# Shaping a minibinder against an Immunity protein 40 domain

The target is an Immunity protein 40 domain-containing protein from the Parcubacteria group, possibly just one domain of it. The site spans several strands, their neighboring loops and a few helical residues.

Target sequence: MTTNEIIKSNIPEEVQKRGRSLAKDVGVLEIAWRRSDVEEILQEIKGKSIVVLGGDVYYEDQNKIVPTMENWYYDFGNKKRMVILADIEESIKKTLGYIQKYPVPDFGTTWFVLVLELVDEGTRLGSEPVIT

Starting minibinder, 94 residues: MSEEFRRKVLKARDILEGGVQGRVIFFIIKLISENKDIKIRMFLKKIIFKIVEIPGDNDKDKMIEIVNEVKEEMEKAGKRDDEIINAVKEAIKQ

All structures and binding outcomes here are computed, not measured. Each variant is compared with the baseline, the best design so far, which changes only when substitutions are carried forward. Target residues are labelled as such; all others are the binder's.

## 1. K45T

Is the K45T variant predicted to bind more tightly or more loosely than the baseline?

Prediction: Far more loosely. K45, in helix 3, forms a salt bridge with target D56, hydrogen-bonds to the backbone of target T68 and E70, and rests against target M69. Threonine is probably too short to replace these contacts and lacks the charge; the variant cannot be reliably placed.

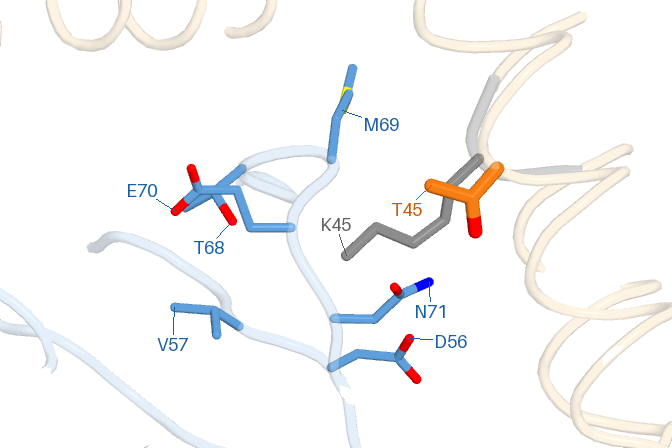
K45T, with the old side chain gray, the new one orange, and target residues including D56, T68 and E70 blue. Throughout, dashed lines are the polar contacts of just the one model drawn; only those that persist from model to model count as bonds in the text.

## 2. I29V and F49W

Where does I29V with F49W fall in the model: stronger binder, weaker binder or no change?

Prediction: Weaker binder. In helix 2, V29 keeps target P67 but loses target V26 and V28. In helix 3, W49 keeps target M69 but loses target P67 and T68. Both remain hydrophobic, suggesting that shape matters, though either could be responsible.

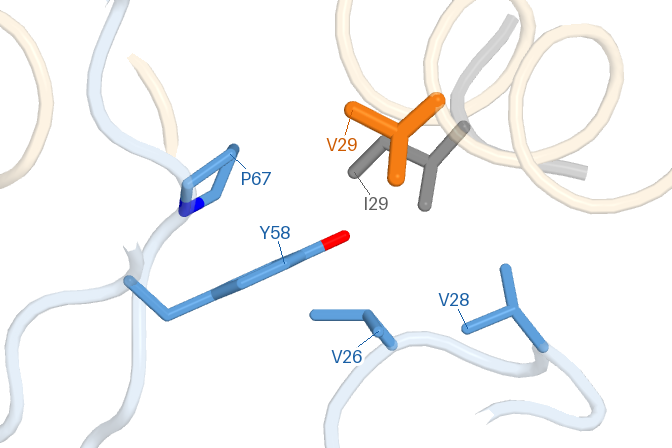
I29V beside target V26, V28 and P67.

## 3. K39I

Does K39I give better predicted affinity than the baseline has?

Prediction: Yes, better affinity. This helix 3 position trades a hydrogen bond to the backbone of target S127 for packing against target Y73, while binder M42 moves from that tyrosine to target N71. A nonpolar side chain plausibly suits the aromatic ring. K39I is carried forward.

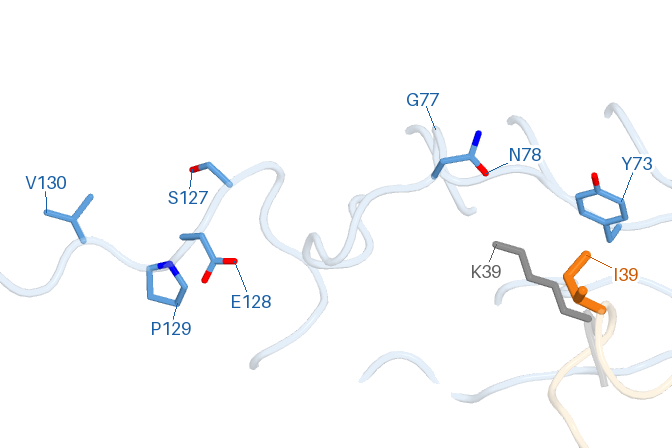
K39I near target Y73 and S127.

## 4. F5E and I66V

How does F5E with I66V rate for modelled binding?

Prediction: Beneficial, most likely. In helix 1, F5 lies against target T68, M69 and E70. E5 keeps the last two and hydrogen-bonds to the backbone of target M69, despite sharing a negative charge with target E70. Position 66, in helix 4, makes no lasting target contact before or after. The source of the gain is unresolved, and both substitutions are carried forward.

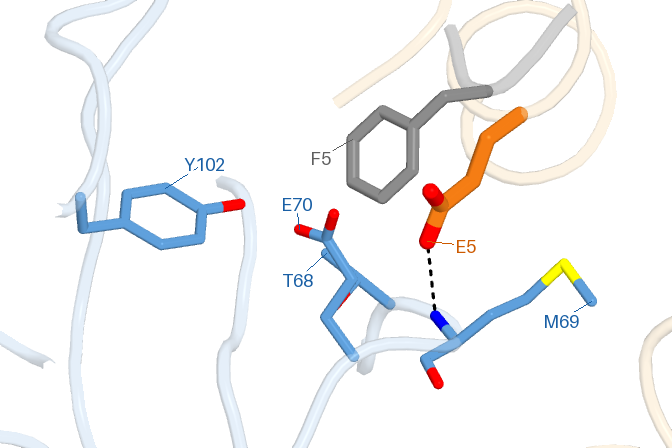
F5E beside target T68, M69 and E70.

## 5. R41A

Should the R41A variant be expected to bind more tightly or more loosely?

Prediction: Far more loosely. R41, in helix 3, forms salt bridges with target E30 and D56. With alanine, no dependable bound arrangement emerges, suggesting that this acidic pair needs a long, positively charged partner.

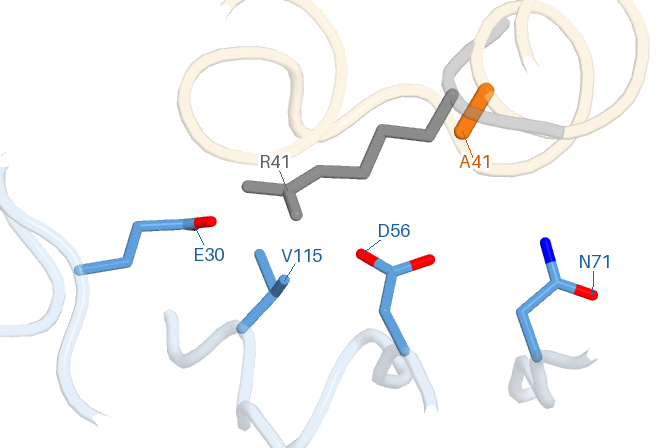
R41A laid onto the baseline's pose, near target E30 and D56.

## 6. K45F

Which predicted bin fits K45F: stronger binder, weaker binder or no change?

Prediction: Much weaker binder. The modelled complex becomes unreliable. Phenylalanine offers bulk, but neither lysine's salt bridge to target D56 nor its hydrogen bonds to the target backbone. Together with K45T, this points to a need for lysine's charged tip.

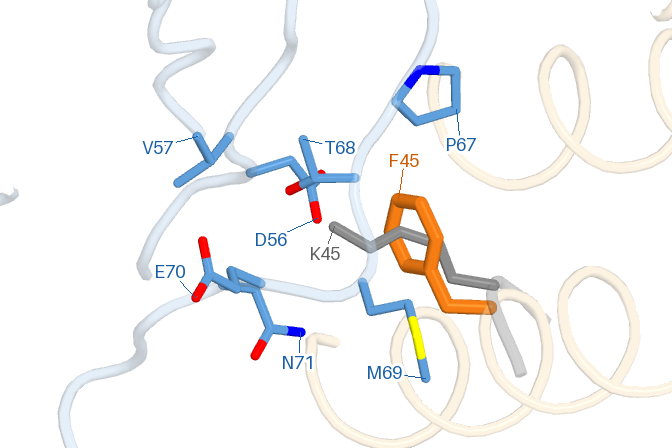
K45F laid onto the baseline's pose, near target D56, T68 and E70.

## 7. I38M

Does I38M improve computed affinity over the baseline?

Prediction: Yes, better affinity. In helix 3, I38 sits against target L53, G54, N71, Y73 and V115. M38 covers much the same patch, adds target G55, and meets target N71 through a backbone hydrogen bond. Flexible methionine may fit this particular baseline better, though the contacts differ little. I38M is carried forward.

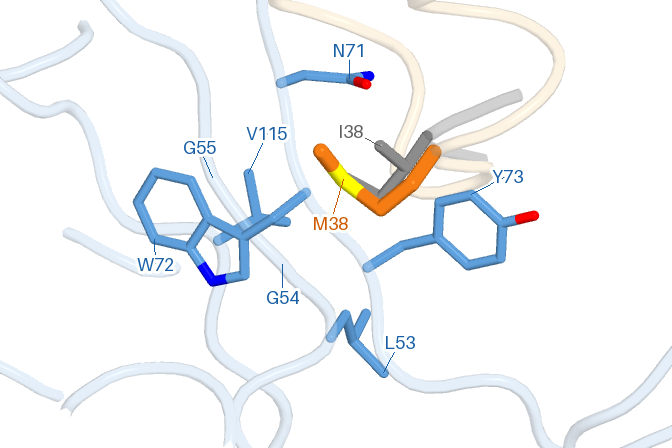
I38M among target L53, G55, N71 and Y73.

## 8. M1Y, E17Q and R41S

How do M1Y, E17Q and R41S together rate for predicted binding?

Prediction: Very harmful, most likely. In the baseline, the binder's terminal M1 touches target Y59 and T68, E17 in helix 1 pairs with target K64, and R41 bridges target E30 and D56. The variant has no trustworthy placement. Given R41A, losing arginine could suffice, leaving the other substitutions' effects unknown.

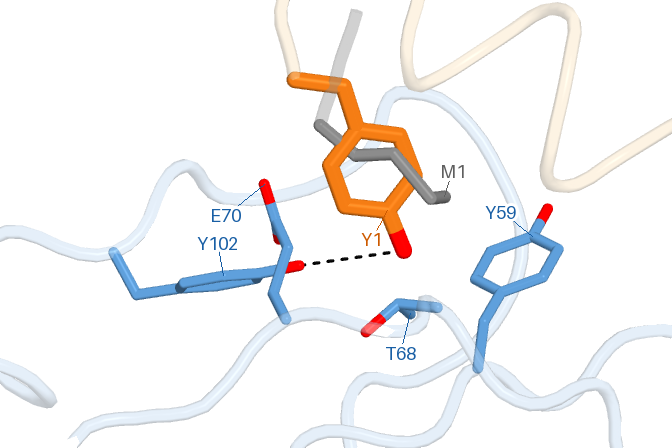
Binder M1Y near target Y59, T68 and Y102.

## 9. A12L, R13M and I32V

With A12L, R13M and I32V, is binding modelled as tighter or looser?

Prediction: Tighter than the baseline. In helix 1, L12 reaches target V66 and P67, where alanine has no stable contact. M13 gives up arginine's salt bridge and hydrogen bond to target D61 but lies along target Y59, E60, D61, K64 and V66. Position 32, in helix 2, only grazes target D56 either way. Broader nonpolar packing may explain the gain, although no substitution is isolated. All three are carried forward.

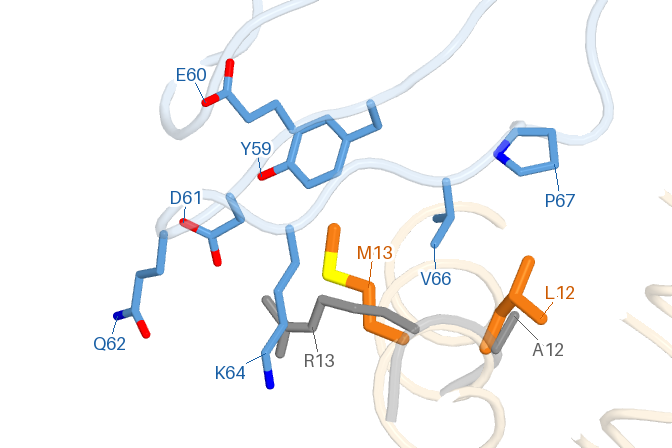
R13M and A12L beside target Y59, D61, V66 and P67.

## 10. M13F

Does M13F sort as a predicted stronger binder, weaker binder or no change?

Prediction: No change. F13 keeps target Y59, D61, K64 and V66, exchanging target E60 for target I65. Either large hydrophobic side chain seems to cover this strand surface adequately. The baseline keeps M13.

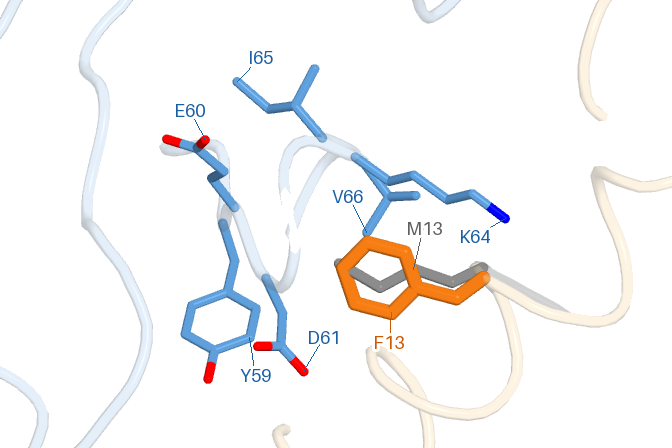
M13F beside target Y59, I65 and V66.

## 11. E5D and K36S

Does E5D with K36S give better modelled affinity?

Prediction: No, about equal affinity. The shorter D5 loses the hydrogen bond to target M69. K36, in a loop, pairs with target E117 and hydrogen-bonds to the backbone of target M1 and L116; serine loses these bonds and only brushes target L53 and V115. Such polar contacts may contribute little because water competes for them.

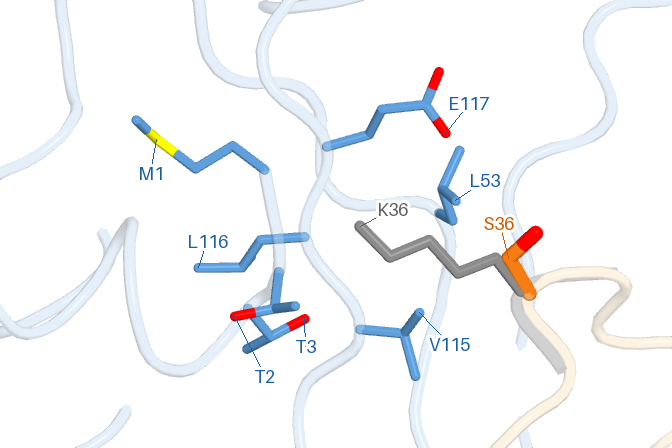
K36S near target M1, L116 and E117.

## 12. K30Q and F49I

How does K30Q with F49I rate for computed binding?

Prediction: Harmful, most likely. Position 30, in helix 2, skims target V28 before and after. F49 spans target P67, T68 and M69, whereas I49 reaches only the last. F49W shows the same loss, so phenylalanine's shape probably suits this stretch, though neither variant isolates it.

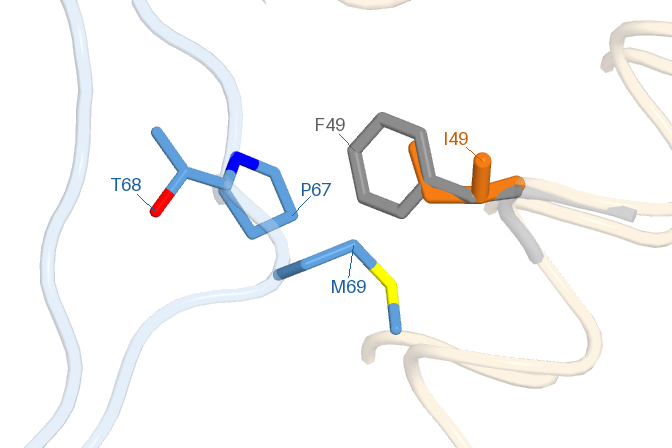
F49I beside target P67, T68 and M69.

## 13. M38I

Is the M38I variant expected to bind more tightly or more loosely?

Prediction: Neither; it binds about as well. Isoleucine loses target G55 and the hydrogen bond to target N71, while binder M42 picks up contact with that asparagine. Methionine's earlier advantage may therefore depend on the surrounding design. The baseline keeps M38.

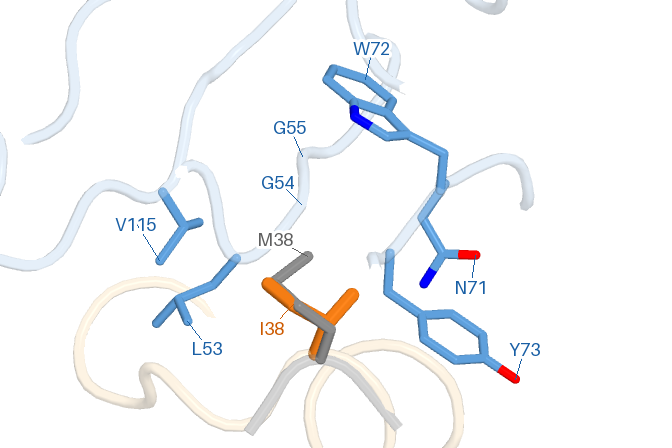
M38I among target L53, G55, N71 and Y73.

## 14. R6S, L12Y and I29G

Where do R6S, L12Y and I29G together fall in the model: stronger binder, weaker binder or no change?

Prediction: Much weaker binder. The binder shifts on the target. Position 6, in helix 1, moves from target F107 to target Y59, and Y12 loses leucine's hold on target V66 and P67. G29 gives up isoleucine's packing against target V26 and P67, and glycine may also destabilize helix 2. These effects cannot be separated.

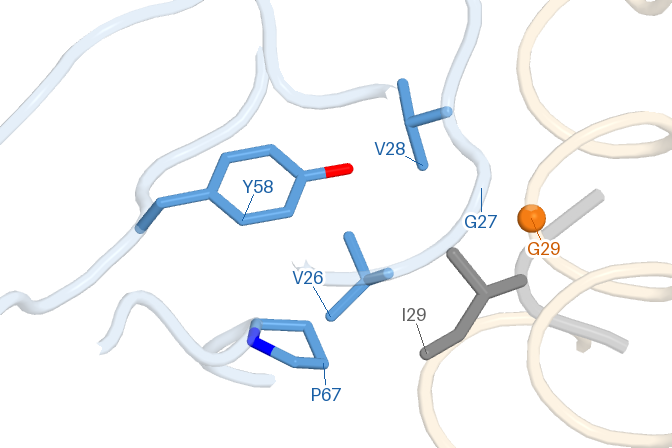
I29G near target V26, V28 and P67.

## 15. E5G and K36Q

Does E5G with K36Q raise predicted affinity?

Prediction: No, about equal affinity. G5 loses target M69 and E70, while Q36 retains only target L53, without lysine's salt bridge or hydrogen bonds. Both side chains again look dispensable, so the gain in variant 4 may owe little to glutamate's hydrogen bond.

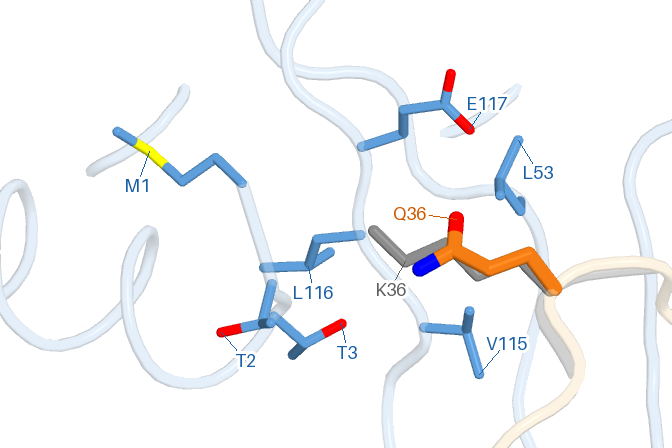
K36Q near target L53, L116 and E117.

## 16. K8V

How does K8V rate for expected binding?

Prediction: Neutral, most likely. In this baseline, neither lysine nor valine at this helix 1 position touches the target consistently, so there is presumably little to gain or lose.

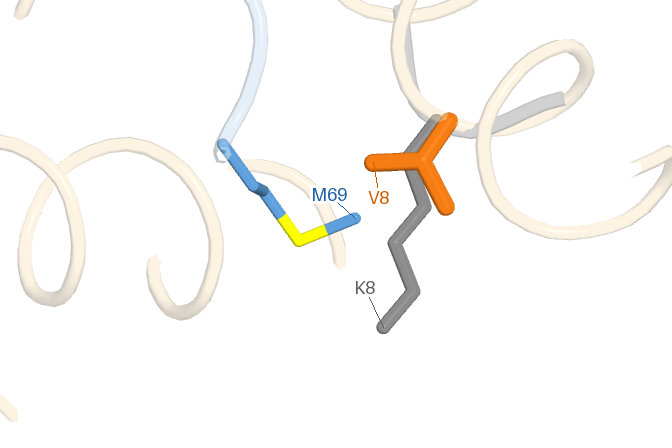
K8V near target M69.

## 17. I39F and M42T

With I39F and M42T, is binding predicted to be tighter or looser?

Prediction: Neither; it is about the same. Like isoleucine, F39 leans on target Y73. In helix 3, T42 hydrogen-bonds to target N71, which methionine only grazes, but M38 loses its own bond to that residue. The changes may offset each other, and neither is kept.

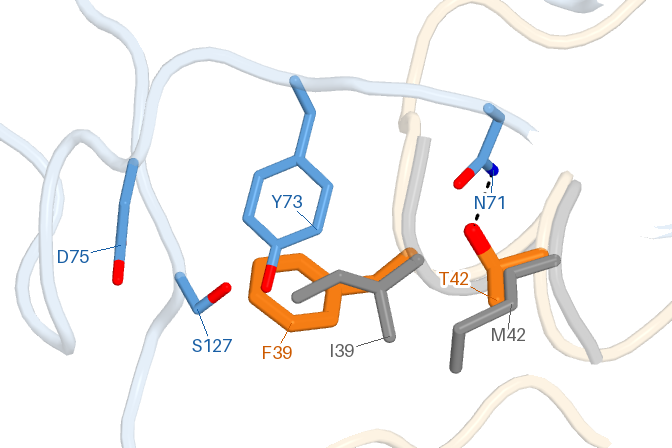
I39F and M42T beside target N71 and Y73.

## 18. L16D, M38N and R41N

Which predicted bin fits L16D, M38N and R41N together: stronger binder, weaker binder or no change?

Prediction: Much weaker binder. No credible complex emerges. Polar side chains replace L16, which meets target V66 from helix 1, and M38, which covers target L53, Y73 and V115. N41 cannot form salt bridges with target E30 and D56, a loss that alone could explain the result.

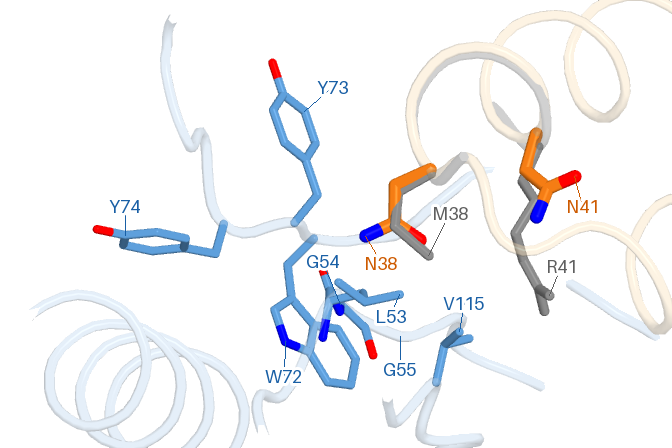
M38N and R41N laid onto the baseline's pose, near target L53, Y73 and V115.

## What this target wants

The best design is variant 9, predicted to bind far better than the start, with a confidently modelled interface. It carries F5E, A12L, R13M, I32V, I38M, K39I and I66V.

Final sequence: MSEEERRKVLKLMDILEGGVQGRVIFFIIKLVSENKDMIIRMFLKKIIFKIVEIPGDNDKDKMIEVVNEVKEEMEKAGKRDDEIINAVKEAIKQ

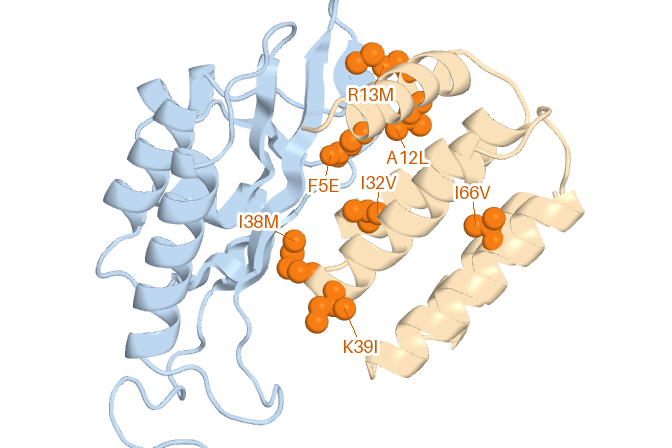
The final complex, with the target pale blue, the binder pale orange and side chains that differ from the start as orange spheres.

Above all, the predictions favor long, positive side chains on helix 3: R41 facing target E30 and D56, and K45 reaching target D56 and the backbone of target T68 and E70.

Around them, they favor fitted hydrophobic contacts: methionine or isoleucine at 38, and isoleucine or phenylalanine at 39, against target Y73; and methionine or phenylalanine at 13, along target Y59 and V66. L12, I29 and F49 around target P67 also appear favored, though that evidence comes from combined substitutions. Positions 5, 8 and 36 look tolerant in the final design.

The predictions argue most strongly against replacing R41 or K45 with uncharged residues, and more tentatively against shrinking I29 or reshaping F49.